# Design review: a minibinder against Paenibacillus larvae dihydroorotase

Target sequence, possibly a single domain: MQSADSLIQDIMAGVKVPVQDPVPLRCLLEQTYKVAEELKLNLTLSRWIALGNHYAAMINRLQAGDKLPPVEEEAFNEISAAAEEASAFVLRSYHEQLKLNIDRTEIFLLAVHFEAALQW

Starting binder, 89 residues: PPEYEKIKAKARKAIKVVQELASRGAPKKERKKVAKEMEKIAEKLMKEAKKVKKEAMGMGKKKREEVERELRKAILLVFFLLALIISLV

Predicted structure:
């Protein structure tokens, strides 16, 4: 069975969205590994790389001070509590380091990745 | 409904296209063009899903519940495609 470190290394090798510092991306993926284990997510490498690209894009957005348009709260009707909680857990460390409150839209988009993995 | 099934299949193919573009690190201009095309597919799937939901309101309880479970999957497919598009651009 592949170790967490080996898997994260393979994921980062596949991520094409550039980041200046790989450390935050690695940390986000480490947190994702923990919640994937807890939720027993069956993530393919392709899905892991999609998550890696998502994190890289988010890192670049937050460093640039860019905000995504707000999401309607009704959209959360399609997201399980487990997926929302996992999303908030993963995002907490990075947002706290930047002294930012976690944006509801960022929680939603990551939760969509987790919910898709729970259903497909 | 044939239009709903057609656009749902397009959305599944769109996911694969977006993932392939991201995987090979496509040029920015190509990524933006494809993102716009895939956004239209997501919008149409949402529109067709709403039509199916409206039609199901006139059906029996068992059939309505079956349709609603299917529509939740389609709406999640829309959101997943949009989430991938945001990472693409």
């Amino acid at each position: 069975m592949q170790s967490a470190d080996s898997l994260i290394q393979d994921i980062m090798a596949g991520v094409k969205v550039p980041v200046q510092d790989p450390v935050p991306l690695r940390c986000l993926l480490e947190q994702t590994y923990k919640v994937a284990e807890e939720l027993k997510l069956n993530l393919t490498l392709s899905r892991w790389i999609a998550l890696g690209n998502h994190y890289a894009a988010m890192i670049n957005r937050l460093q640039a001070g860019d905000k995504l348009p707000p999401v309607e709260e009704e959209a959360f009707n399609e997201i399980s509590a487990a997926a929302e909680e996992a999303s908030a857990f993963v995002l907490r460390s990075y947002h706290e380091q930047l002294k930012l409150n976690i944006d509801r839209t960022e929680i939603f988009l990551l939760a969509v990745h987790f919910e898709a993995a729970l259903q497909w | 409904p044939p239009e709903y099934e057609k656009i749902k299949a397009k959305a599944r193919k769109a996911i694969k296209v977006v993932q392939e573009l991201a995987s090979r690190g496509a040029p920015k201009k190509e990524r933006k063009k494809v993102a716009k095309e895939m956004e239209k597919i997501a919008e149409k799937l949402m529109k067709e899903a709403k039509k199916v939901k409206k039609e199901a309101m006139g059906m029996g309880k068992k059939k309505r519940e079956e349709v609603e479970r299917e529509l939740r999957k389609a709406i999640l497919l829309v959101f997943f495609l949009l989430a991938l598009i945001i990472s693409l651009v």

The site was a largely helical surface where the target's F108, L109, V112, A116 and W120 formed a hydrophobic patch among polar residues. The binder met it with helix 3, through I75, L76, L77, F79, F80 and I86.

Every statement about binding rests on a prediction, with structures and outcomes computed rather than measured. Each candidate was made from, and compared with, the best design so far, called the incumbent.

## E68L/F80Y

Predicted affinity fell sharply with E68L/F80Y. Binder F80 had rested against the target's R47, V112, H113, A116 and W120, whereas the tyrosine held no stable contact here. Binder I75 and F79 also lost target E78. Position 68 stayed outside the interface, and neither mutation could be blamed alone.

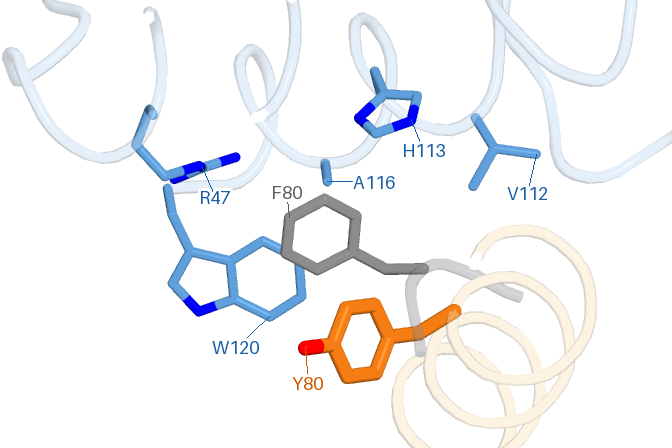
F80Y, with the old side chain gray, the new one orange, and target R47, V112, H113, A116 and W120 blue. Dashes in these pictures mark polar contacts in a single prediction; the description keeps to bonds found in a majority of the models.

## F79L/F80Y

F79L/F80Y left predicted affinity about level, and the incumbent stayed. The smaller leucine kept target E78, F108 and V112 but lost A75. Tyrosine retained all of F80's partners except R47, suggesting that its ring could fill much the same role.

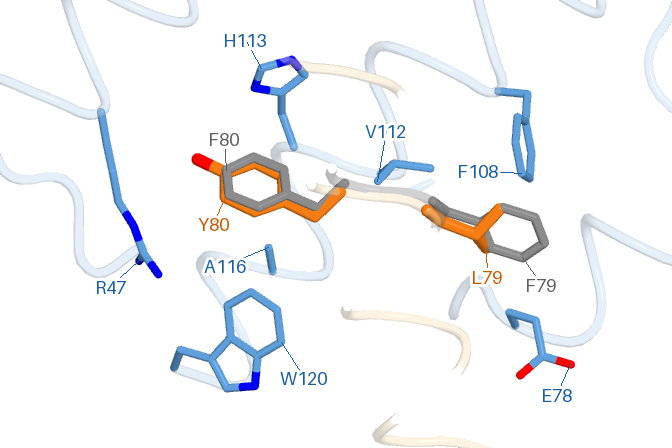
F79L/F80Y beside target E78, F108, V112 and W120.

## Q19I/F80V

Q19I/F80V brought a large decrease in predicted affinity. Valine did not reach target R47 or H113, and binder L76 lost W120, although binder L84 picked up H113. Position 19, in helix 1, only grazed the target, making the missing ring the likelier cause.

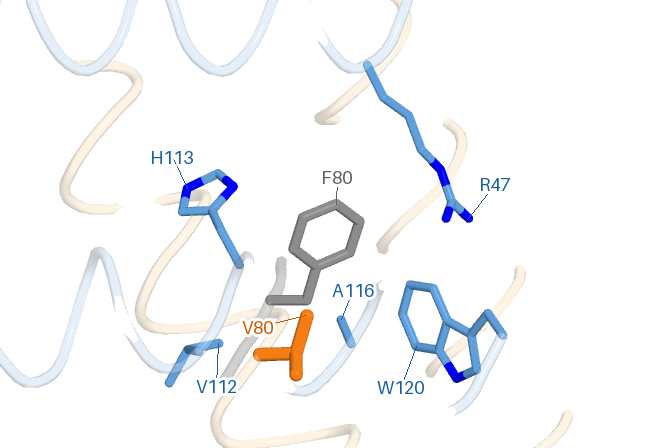
F80V among target R47, V112, H113, A116 and W120.

## F80T/L84V

With F80T/L84V, predicted affinity fell steeply. No reliable binding arrangement emerged. Binder L84 had only brushed target A50 and H113, so replacing the extensively packed F80 with a small, polar threonine probably mattered more.

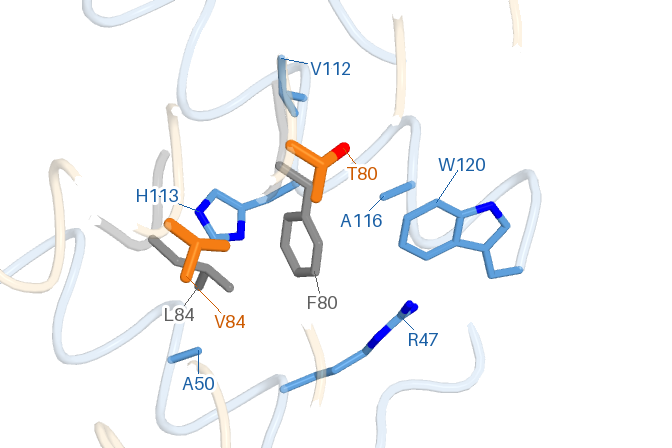
F80T/L84V near target A50, V112, H113 and W120.

## S23W/L76Q

Predicted affinity decreased greatly for S23W/L76Q, and the binder's placement became uncertain. L76 had lain against target E115, Q119 and W120, while S23, in helix 1, had skimmed K16. Polar glutamine may have suited the tryptophan's surroundings poorly, but its effect was not isolated.

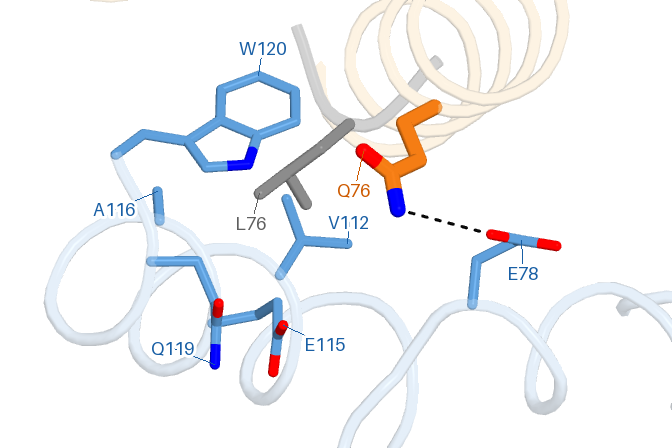
L76Q with target E115, Q119 and W120.

## A83E/L84Y

A83E/L84Y made predicted affinity fall markedly. Both positions had been marginal contacts. Glutamate now hydrogen-bonded to target H54 and H113 and pressed against L109, while tyrosine met A50. The cost of partly burying a charge may have outweighed these gains.

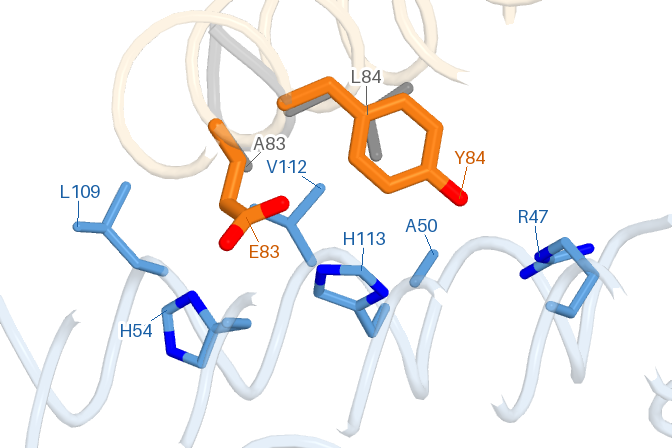
A83E/L84Y beside target A50, H54, L109 and H113.

## L76H/F79R

A steep fall in predicted affinity followed L76H/F79R. The complex could not be modelled with confidence. Two hydrophobic side chains had become polar or charged, plausibly a poor match for the target's F108, V112 and W120.

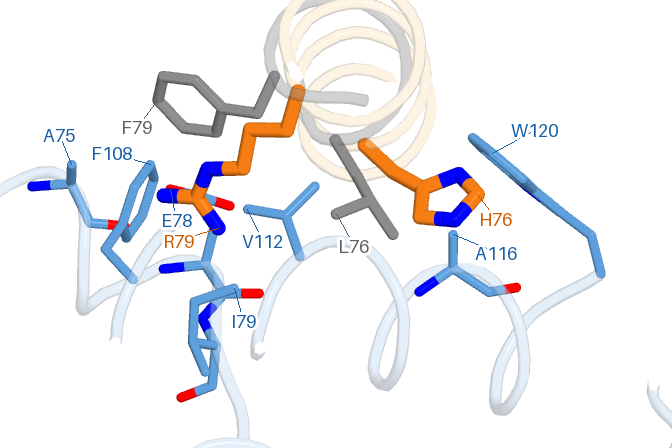
L76H/F79R laid onto the incumbent's pose, with target E78, F108, V112 and W120.

## S23W/F79M

Predicted affinity decreased with S23W/F79M. Tryptophan gained target L45, S46 and I49, and methionine exchanged target A75 for target I79 while keeping E78, F108 and V112. A flexible chain may have fitted less well than the rigid ring, though the tryptophan could also have contributed.

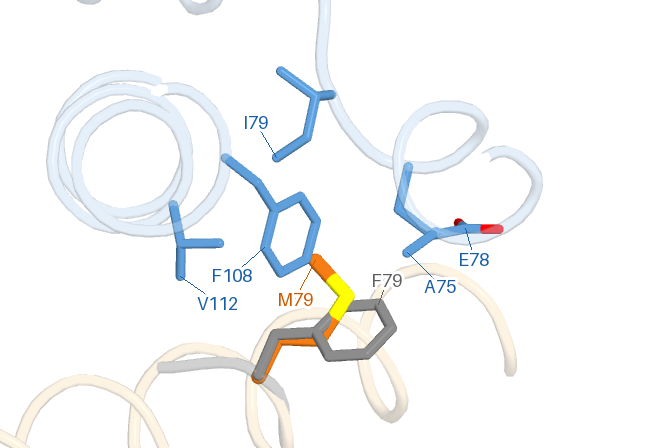
F79M among target A75, E78, I79, F108 and V112.

## S23D/F80Y

Predicted affinity rose with S23D/F80Y, which became the incumbent. Tyrosine lay against target V112, H113, A116 and W120, without F80's contact to R47. Aspartate lightly touched target K16, as serine had, along with S46 and I49. Attraction to the lysine was conceivable, but the contacts offered no clear explanation.

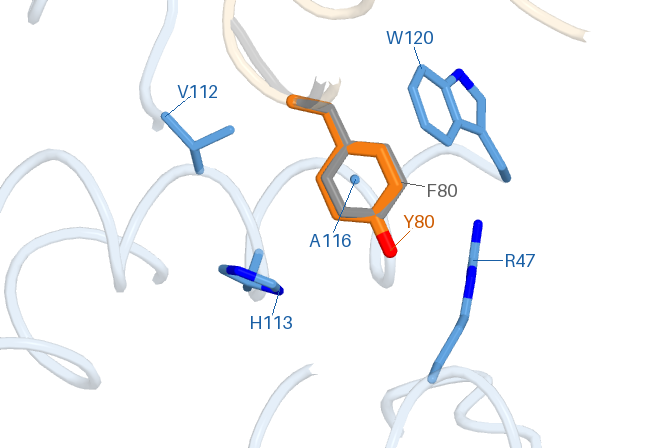
F80Y facing target V112, H113, A116 and W120.

## F79I/L84N

For F79I/L84N, predicted affinity fell sharply. Isoleucine lost target A75, binder Y80 lost W120, and position 84 remained peripheral. New hydrogen bonds from binder D23 to target S46 and binder S87 to target H54 apparently did not compensate.

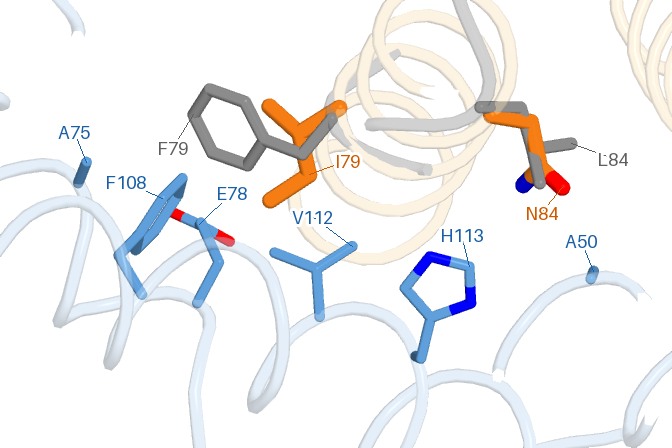
F79I/L84N near target A50, A75, F108 and H113.

## I15V/Y80E

I15V/Y80E greatly decreased predicted affinity and left no dependable model of the complex. Binder I15 had only grazed target W120. The likelier problem was a carboxylate replacing the ring beside the target's nonpolar V112 and A116.

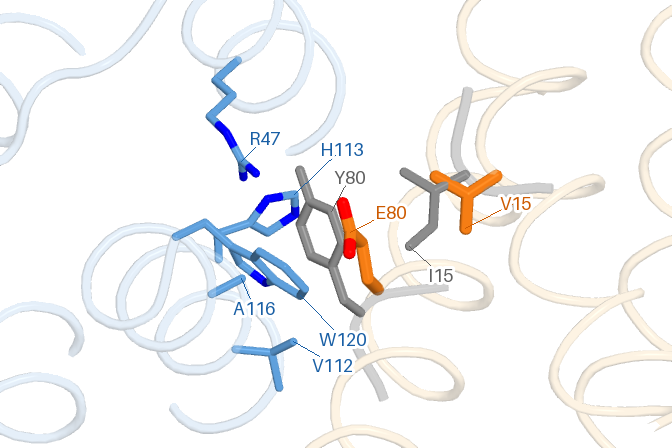
I15V/Y80E with target V112, H113, A116 and W120.

## D23S/E66K

Predicted affinity fell far below the incumbent's with D23S/E66K, and the binder could not be placed reliably. D23 had made only glancing contacts and binder E66 no lasting ones, so packing did not explain the result. Both mutations removed negative charge, which may have mattered.

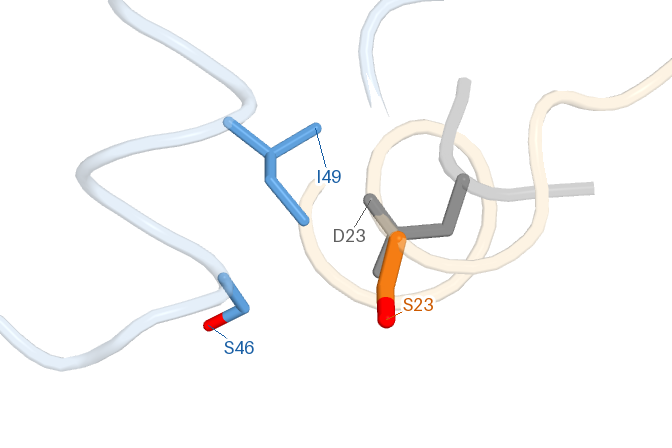
D23S beside target S46 and I49.

## G25E/S87L

G25E/S87L produced a large fall in predicted affinity. Loop position 25 still brushed target K16, and leucine met target N53 just as serine had. The unchanged contacts left the loss unexplained.

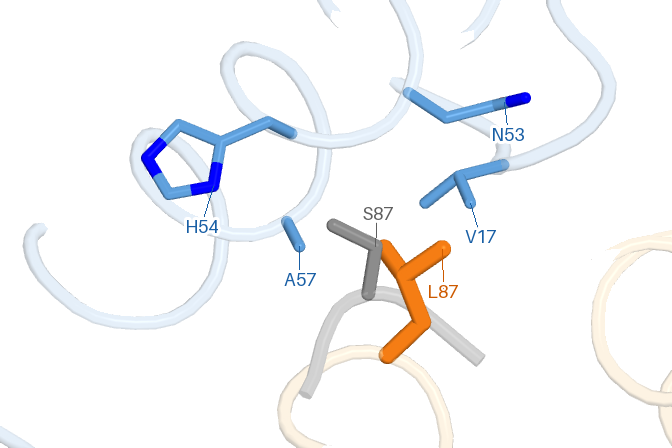
S87L near target V17, N53, H54 and A57.

## E39G/S87N

Predicted affinity increased with E39G/S87N, and both mutations were carried forward. Where serine had leaned on target N53, asparagine hydrogen-bonded to H54 and sat against H54 and A57. Position 39, in helix 2, had no persistent target contact, so the amide was the more plausible contributor.

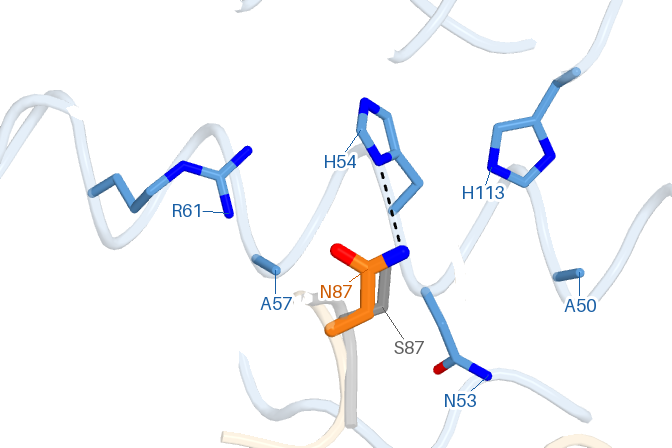
S87N with target N53, H54 and A57.

## L76F/I86A

With L76F/I86A, predicted affinity fell. Phenylalanine gained target V112 and A116 but lost Q119, while alanine gave up L109 and made a backbone hydrogen bond to R61. Despite other added contacts, binder L77 lost W120 and Y80 lost H113, suggesting that the bulkier ring disturbed its neighbours.

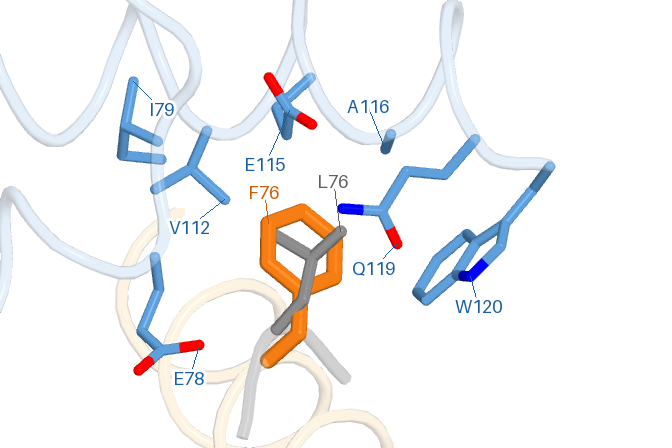
L76F among target V112, E115, A116, Q119 and W120.

## L21T/I86A

Predicted affinity rose for L21T/I86A, making it the incumbent. Position 21 stayed off the interface. Alanine traded target L109 for target L68 and a backbone hydrogen bond to R61. Binder A83 settled against L109 and V112, and N87 lost A57 but bonded to the backbone of target A50.

The smaller side chain may have let the helix sit closer. Since the previous candidate shared I86A, their different outcomes pointed to harm from L76F, help from L21T, or both.

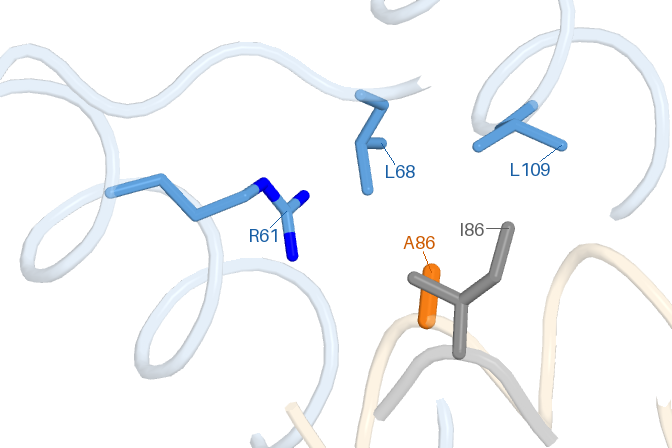
I86A beside target R61, L68 and L109.

## F79I/A83M

F79I/A83M decreased predicted affinity substantially. Isoleucine kept F79's partners, while methionine gained target H54 and H113 and lost V112. Binder R72 formed salt bridges with target E78 and E115, but L76 lost W120, Y80 lost H113 and N87 lost its bond to A50. Extra bulk at 83 may have shifted the helix, although F79I had also featured in an earlier large decrease.

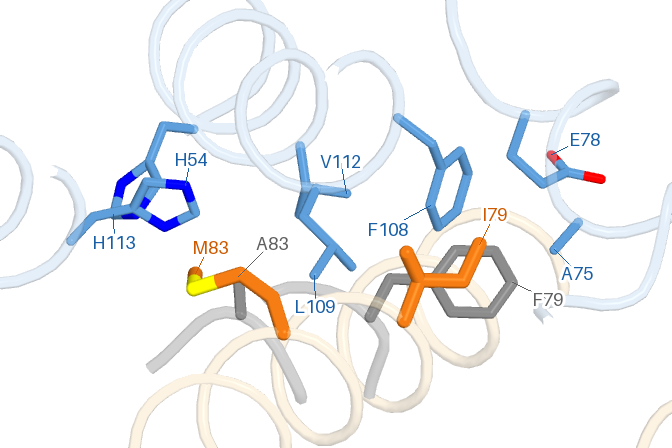
F79I/A83M with target H54, F108, L109, V112 and H113.

## Q19D/N87D

A decrease in predicted affinity accompanied Q19D/N87D. Binder D19 and D87 formed salt bridges with target R47 and R61 respectively, and Y80 hydrogen-bonded to R47. However, position 87 lost its bonds to the target backbone, A86 its bond to R61, and L76 and A83 some packing. Those losses may have outweighed the new charge pairs.

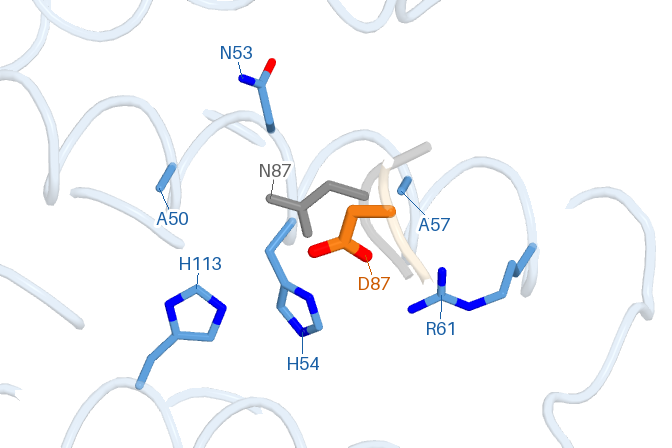
N87D near target A50, H54, A57 and R61.

## L77V/N87L

Predicted affinity fell steeply with L77V/N87L. Valine still reached target W120. Leucine remained against target N53 and H54, but its side chain could not replace asparagine's hydrogen bonds, a likely source of the loss.

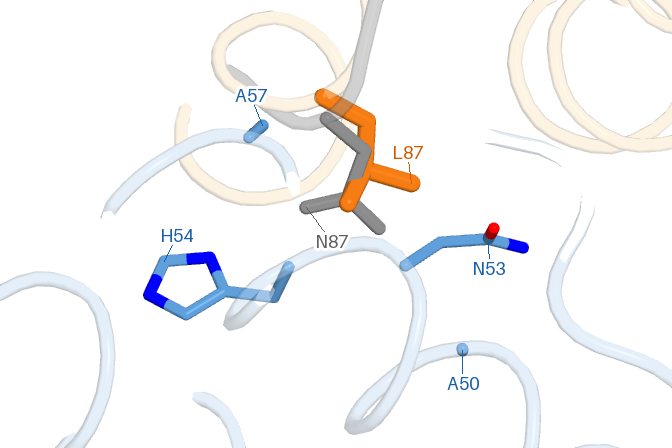
N87L beside target A50, N53, H54 and A57.

## The design carrying L21T/S23D/E39G/F80Y/I86A/S87N

The best design overall came from the L21T/I86A candidate, and its sequence was: PPEYEKIKAKARKAIKVVQETADRGAPKKERKKVAKEMGKIAEKLMKEAKKVKKEAMGMGKKKREEVERELRKAILLVFYLLALIANLV

Its predicted affinity was far above that of the start, and its interface was modelled with confidence.

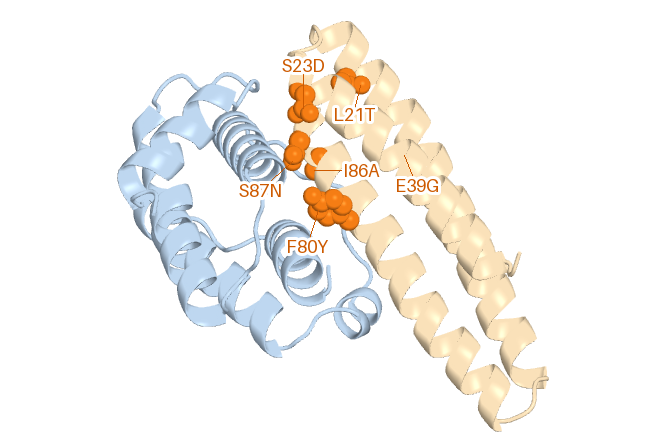
The final complex, with the target pale blue, the binder pale orange and side chains that differ from the start as orange spheres.

Because mutations came in pairs, preferences at single positions remained inferences. The predictions favored a hydrophobic face on binder helix 3: leucines at 76 and 77 against target W120, phenylalanine at 79 over F108 and V112, and an aromatic ring at 80 beside V112, H113, A116 and W120. Leucine appeared tolerable at 79. Further along, they favored small alanines at 83 and 86, and asparagine at 87 to hydrogen-bond with target H54 and the backbone of A50. Aspartate at binder position 23 may have helped from the rim.

They disfavored candidates with small or charged residues at 80, polar or bulkier ones at 76, isoleucine, methionine or arginine at 79, long side chains at 83, or leucine or aspartate at 87. Added salt bridges did not raise predicted affinity when existing packing and hydrogen bonds were lost alongside them.